# Antibody substitutions against Verticillium Trm112

The target is the multifunctional methyltransferase subunit Trm112 from Verticillium.

Target sequence: MKILSLNFLTCAVKACKSSTASYPLHPKDAELVQDEIELNEQMLLNVLPRLDWTALRTNATELGFPELPAEAPTAEALQSDEKTLKDLHHLLMETQILEGKLVCGNCGHEYAIREGIANFLLPSHLV

Starting antibody Fv, numbered sequentially along each chain: VH: EVQLVQSGAEVKKPGSSVKVSCKASGGNIRLYYTSWVRQAPGQGLEWMGGIILLFRYTNYAQKFQGRVTITADESTSTAYMELSSLRSEDTAVYYCARYNILLETEWSWGQGTLVTVSS VL: NFMLTQPHSVSESPGKTVTISCTRSSGSITSNPVYWYQQRPGSAPTTVIYRYSQRPSGVPDRFSGSIDSSSNSASLTISGLKTEDEADYYCQSSDSRTIYLVFGGGTKLTVL

Co-folded model of the target and the binder:
Amino acid sequence: MKILSLNFLTCAVKACKSSTASYPLHPKDAELVQDEIELNEQMLLNVLPRLDWTALRTNATELGFPELPAEAPTAEALQSDEKTLKDLHHLLMETQILEGKLVCGNCGHEYAIREGIANFLLPSHLV
Amino acid sequence: EVQLVQSGAEVKKPGSSVKVSCKASGGNIRLYYTSWVRQAPGQGLEWMGGIILLFRYTNYAQKFQGRVTITADESTSTAYMELSSLRSEDTAVYYCARYNILLETEWSWGQGTLVTVSS
Amino acid sequence: NFMLTQPHSVSESPGKTVTISCTRSSGSITSNPVYWYQQRPGSAPTTVIYRYSQRPSGVPDRFSGSIDSSSNSASLTISGLKTEDEADYYCQSSDSRTIYLVFGGGTKLTVL
Repeated sequence: MKILSLNFLTCAVKACKSSTASYPLHPKDAELVQDEIELNEQMLLNVLPRLDWTALRTNATELGFPELPAEAPTAEALQSDEKTLKDLHHLLMETQILEGKLVCGNCGHEYAIREGIANFLLPSHLV
Repeated sequence: EVQLVQSGAEVKKPGSSVKVSCKASGGNIRLYYTSWVRQAPGQGLEWMGGIILLFRYTNYAQKFQGRVTITADESTSTAYMELSSLRSEDTAVYYCARYNILLETEWSWGQGTLVTVSS
Repeated sequence: NFMLTQPHSVSESPGKTVTISCTRSSGSITSNPVYWYQQRPGSAPTTVIYRYSQRPSGVPDRFSGSIDSSSNSASLTISGLKTEDEADYYCQSSDSRTIYLVFGGGTKLTVL
């Protein structure tokens, strides 16, 4: 599972839909892999305004990355600063959770990740 | 489950255009890769192109570049494929297929739309 | 770009096992996930294997997927063949960095 994907996932438990603690999900016992992926500047620029930057900072810290800036970079900063662009690409696209769990901060439900695939299937009474 | 419902069969004249729709009953279309695949009678599956709204990204197979336009409307959870300058060899069943780019699970397929191009 | 090559047809008797190959022409078969689709005449394709070896809900466990890095191929194996398994089967892969899809040419499975 790419770190980009984590930024868009919320707890699937029905009772959690109204809670702010149901987002972001929190990685636990995570095994990370990093692969070189061709940089696509335009795709990063297009997704930048859709990221929840606070959630990304939280998850990056939990995964052992250096603390991200308090403010999201501007599109201009990404276009003019190759290091910032490459660092964001590396975090979002080149870093994956291979094994581990995603934990809801509201209900504590654990979504297993195996071979890079998160399991969001729930028993019917929880959905 | 996400169900994909496509628009009905169409009969077209050569040189005209067709626009096929694909509506999803659930999920956030923004987070899906929507792909268009056609199948001529007795032939295999042929990829035409696809769209990811999250990235504002559209890609087309080289064969269809310049004739195909793929769009999506997030408010109605509907993707569209428009093919212009129709020829008899464009007679095929046109499928939409969806892939959740976040969960990386199975593809879901629409029921198909028969487009017949005849003079 | 790469191609995926499948045999044009395979046949086997009910109760036996068949394997359908899907060989990648360039780059590694492990670079991108492989999907398998079943298609009956007049029907849309349905997924029988995703991400090399995973079965969707409702697909019998007699359907299995595998890879062989030495031959640069993926395989769909159907054990305990039933007459209802008679269909066309397609493999598909993609470039994980783009939305470009590649389909195999398809394999007609006949159950004699």

All structures and changes in binding here come from computation, not experiment.

## Heavy-chain arginine 56 to aspartate

What does reversing a charge in CDR-H2 do?

Result: The mutant ranks higher and becomes the working design. Both side chains rest against the target's Asn46, but arginine also puts a positive charge near the target's Arg50. Aspartate removes that pairing of like charges, which probably explains the gain.

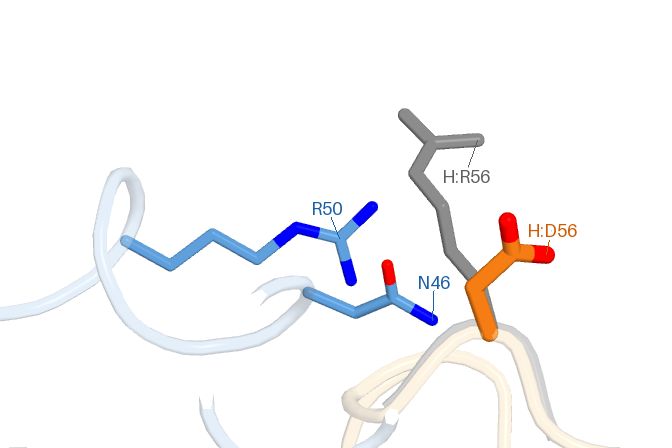
Heavy-chain arginine 56 (gray) to aspartate (orange), with the target's Asn46 and Arg50 in blue. Only one of the repeated predictions is pictured each time, with dashes for its possible hydrogen bonds; a bond that most other predictions lack is treated as absent in the text.

## Heavy-chain glutamate 104 to proline

How does proline fare at this CDR-H3 position?

Result: By the model, it is far less likely to bind. Glutamate only grazes the target's Met1 and Lys2, yet with proline the antibody cannot be placed reliably. Lost charge or a constrained backbone could matter, though such faint contacts do not explain the size of the drop.

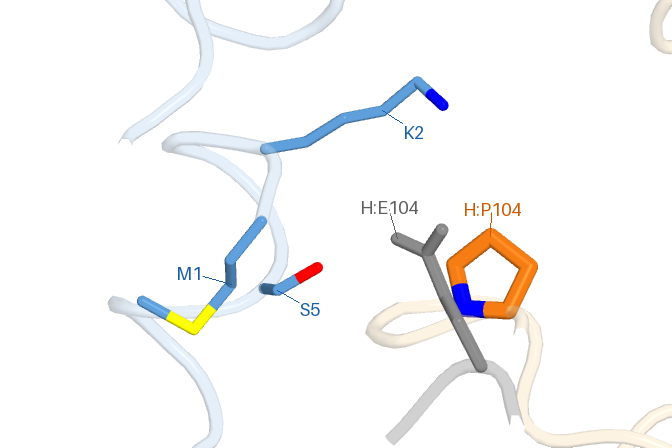
Heavy-chain glutamate 104 to proline, with the target's Met1, Lys2 and Ser5.

## Heavy-chain glutamate 104 to aspartate

What if the same position keeps its negative charge on a shorter side chain?

Result: This also ranks far lower, so glutamate stays. Its light touch on the target's Met1 and Lys2 again gives way to an uncertain complex. Charge alone seems insufficient, and glutamate's reach or backbone preferences may be what both replacements lack.

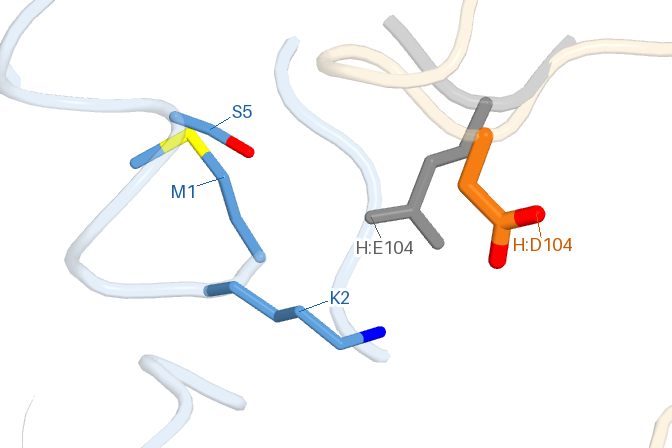
Heavy-chain glutamate 104 to aspartate, with the target's Met1, Lys2 and Ser5.

## Light-chain arginine 51 to phenylalanine

Does an aromatic ring suit this spot in CDR-L2?

Result: The substitution is expected to hurt badly and is dropped. Arginine lies against the target's Ile117, while the mutant has no dependable predicted placement. A ring might seem a natural partner for isoleucine, but arginine's flexibility, or its charge near the target's Glu115, may matter more.

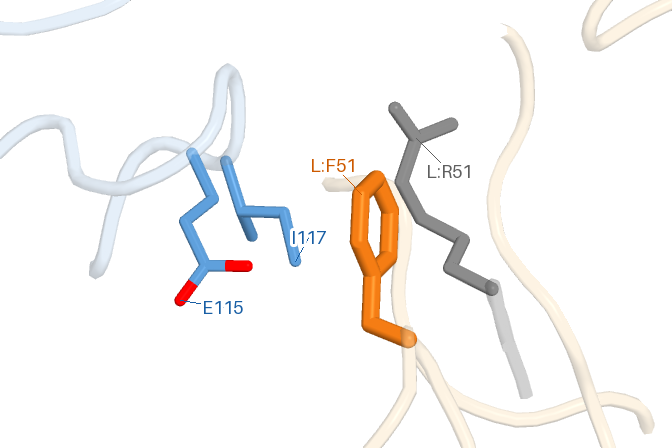
Light-chain arginine 51 to phenylalanine, with the target's Glu115 and Ile117.

## Heavy-chain leucine 53 to tyrosine

What happens when this CDR-H2 residue becomes larger and more polar?

Result: The mutant ranks lower, and leucine remains. Either residue makes a backbone hydrogen bond with the target's Arg50, so the contacts leave the loss unexplained.

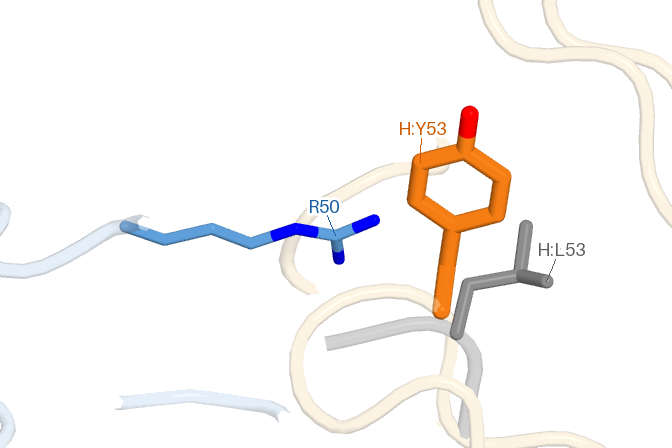
Heavy-chain leucine 53 to tyrosine, with the target's Arg50.

## Heavy-chain leucine 31 to tyrosine

How does the same exchange play out in CDR-H1?

Result: The model rates this mutant far more likely to bind, and it becomes the working design. Leucine touches the target's Phe8 in the starting complex but has no consistent contact once heavy-chain Asp56 is present. Tyrosine settles against Phe8, and its broad ring plausibly meets that aromatic side chain more readily than leucine can.

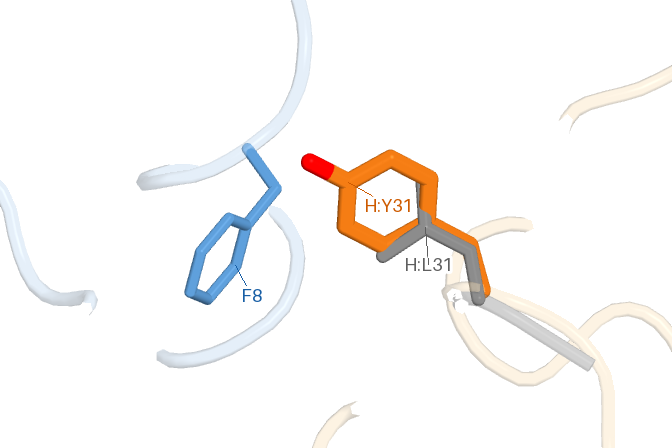
Heavy-chain leucine 31 to tyrosine, with the target's Phe8.

## Heavy-chain leucine 54 to phenylalanine

What does a bulkier hydrophobic residue do here in CDR-H2?

Result: It ranks far lower and is not kept. Like leucine, phenylalanine contacts the target's Phe8 and Val47 and makes a backbone hydrogen bond with its Arg50. The differences lie in CDR-H3: heavy-chain Ile101 gains a backbone hydrogen bond with the target's Ser5, while heavy-chain Leu103 loses contact with the target's Leu9 and Phe120. The extra bulk may shift the fit, sacrificing hydrophobic packing in another loop.

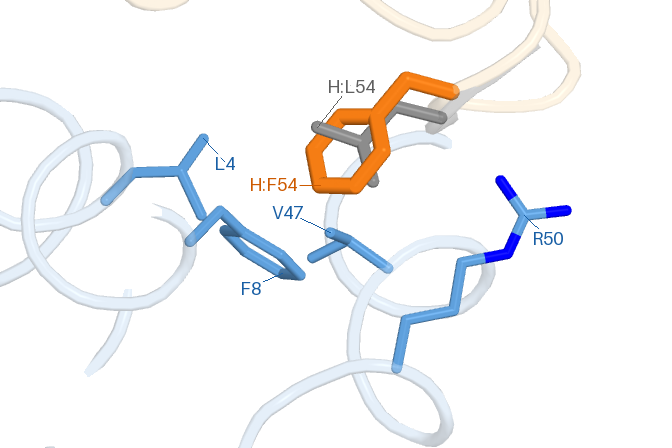
Heavy-chain leucine 54 to phenylalanine, with the target's Leu4, Phe8, Val47 and Arg50.

## Light-chain tyrosine 52 to phenylalanine

Does removing a hydroxyl group in CDR-L2 matter?

Result: The ranking barely moves, and the working design keeps tyrosine. Neither ring touches the target consistently, so the hydroxyl appears to contribute little to the interface.

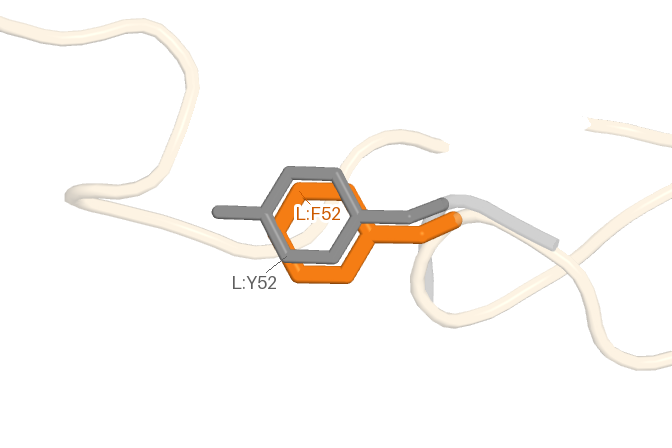
Light-chain tyrosine 52 to phenylalanine, with no target residue near enough to draw.

## Heavy-chain phenylalanine 55 to valine

What follows from trading this CDR-H2 ring for a small, branched side chain?

Result: The trade is expected to hurt, so phenylalanine stays. Its ring spans the target's Leu4, Met43, Val47 and Met93. Valine keeps the backbone hydrogen bond with the target's Asn46 and still touches Met43 and Val47, but no longer reaches Leu4 or Met93. It seems too small to fill this hydrophobic patch.

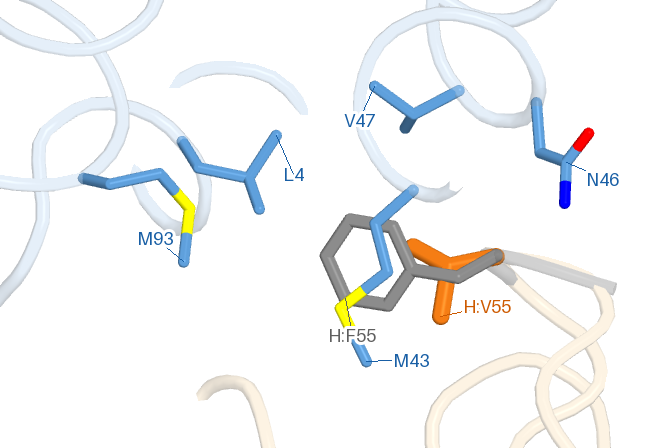
Heavy-chain phenylalanine 55 to valine, with the target's Leu4, Met43, Asn46, Val47 and Met93.

## Heavy-chain arginine 30 to glycine

What is the effect of removing a positive side chain from CDR-H1?

Result: Binding becomes less likely, by the model, and arginine is retained. Glycine removes a like charge near the target's Arg50 but makes no lasting contact itself. A salt bridge between heavy-chain Asp56 and Arg50, present in the working design by now, also disappears. That loss, or a floppier loop, may outweigh any relief from repulsion.

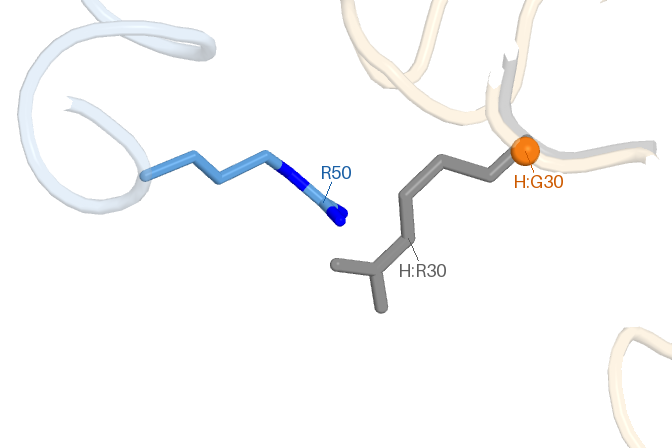
Heavy-chain arginine 30 to glycine, with the target's Arg50.

## Light-chain threonine 98 to arginine

How does a long, charged side chain fare in CDR-L3?

Result: This mutant ranks higher and becomes the working design. Threonine has no regular partner on the target, whereas arginine lies against the target's Ile37, presumably using its hydrocarbon stem.

Contacts with the target's Glu38 change too. Light-chain Ser96 gains hydrogen bonding to it, including a backbone-to-backbone link, while light-chain Arg97 loses its salt bridge to it. The new packing and hydrogen bonds seem to more than cover that cost.

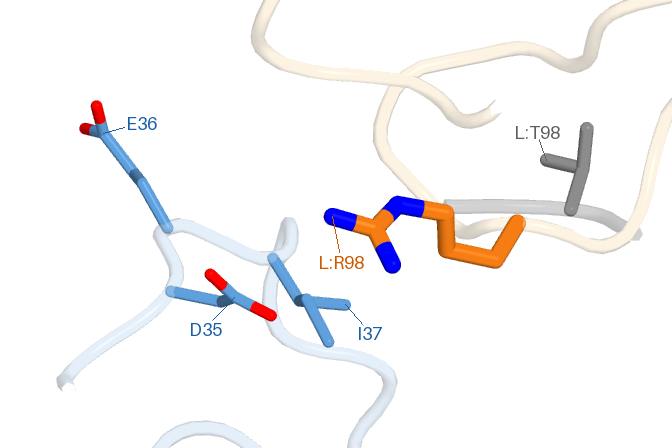
Light-chain threonine 98 to arginine, with the old binder laid onto the new pose beside the target's Asp35, Glu36 and Ile37.

## Light-chain valine 34 to leucine

Does a slightly larger side chain in CDR-L1 make a difference?

Result: The mutant is about as likely to bind, by the model, and valine stays. Neither residue holds a contact with the target, which fits the neutral outcome.

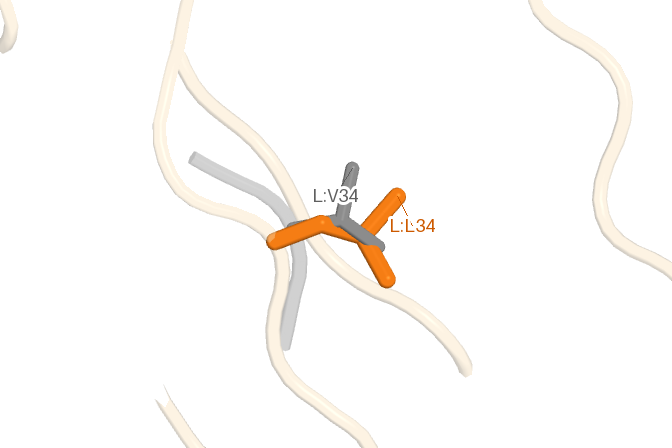
Light-chain valine 34 to leucine, with no target residue close enough to show.

## Heavy-chain tyrosine 31 to phenylalanine

What happens when this CDR-H1 ring loses its hydroxyl?

Result: The two rank about level, and tyrosine is kept. Both rings sit against the target's Phe8, suggesting that the ring itself accounts for the advantage over leucine. The salt bridge from heavy-chain Asp56 to the target's Arg50 is lost without evident cost, so its loss alone is unlikely to explain the glycine result at heavy-chain position 30.

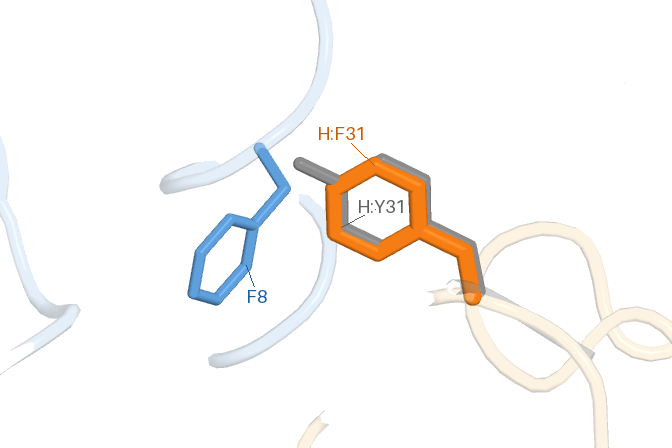
Heavy-chain tyrosine 31 to phenylalanine, with the target's Phe8.

## Heavy-chain leucine 53 to phenylalanine

How does this CDR-H2 position respond to a ring with no hydroxyl?

Result: The substitution is expected neither to help nor to hurt, and leucine stays. The backbone hydrogen bond with the target's Arg50 persists, although heavy-chain Asp56 again loses its salt bridge. Since phenylalanine is tolerated, tyrosine's poorer showing here may stem from its hydroxyl.

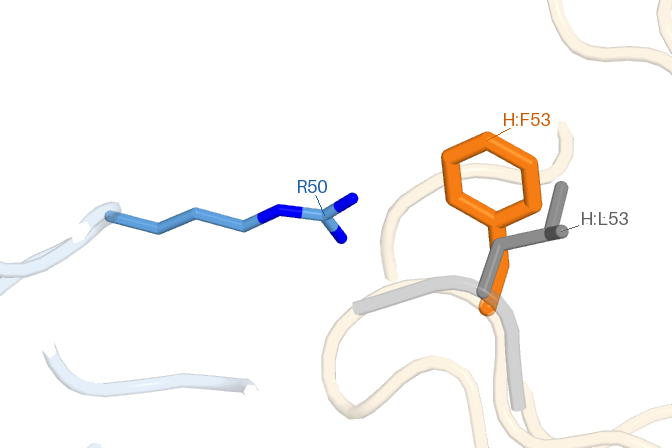
Heavy-chain leucine 53 to phenylalanine, with the target's Arg50.

## The final design

The best design overall ranks far higher than the start and has a confidently predicted interface. It carries heavy-chain arginine 56 to aspartate, heavy-chain leucine 31 to tyrosine and light-chain threonine 98 to arginine.

Final sequence: VH: EVQLVQSGAEVKKPGSSVKVSCKASGGNIRYYYTSWVRQAPGQGLEWMGGIILLFDYTNYAQKFQGRVTITADESTSTAYMELSSLRSEDTAVYYCARYNILLETEWSWGQGTLVTVSS VL: NFMLTQPHSVSESPGKTVTISCTRSSGSITSNPVYWYQQRPGSAPTTVIYRYSQRPSGVPDRFSGSIDSSSNSASLTISGLKTEDEADYYCQSSDSRRIYLVFGGGTKLTVL

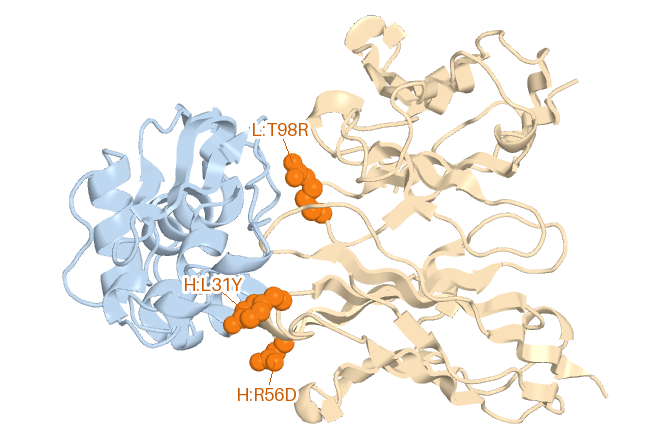
The final complex, with the target in pale blue, the binder in pale orange and side chains that differ from the start as orange spheres.

## What Trm112 wants from a binder

The predictions favor hydrophobic side chains of well-matched size. Heavy-chain position 31 does best with an aromatic ring against the target's Phe8, and heavy-chain Phe55 covers the target's Leu4, Met43, Val47 and Met93 more fully than valine. At heavy-chain position 54, however, leucine far outranks phenylalanine. Heavy-chain Leu102 and Leu103, neither varied here, extend the packing to the target's Leu9 and Phe120.

Around that core, the model prefers aspartate to arginine at heavy-chain position 56, near the target's Arg50. It favors glutamate at heavy-chain position 104, which forms a salt bridge with the target's Lys2 in the final complex. Arginines suit light-chain positions 51 and 98, against the target's Ile117 and Ile37 respectively.

The predictions argue against aspartate or proline at heavy-chain position 104, glycine at heavy-chain position 30, tyrosine at heavy-chain position 53 and phenylalanine at light-chain position 51. Overall, they favor added bulk where it reaches a new partner while leaving the existing hydrophobic packing intact.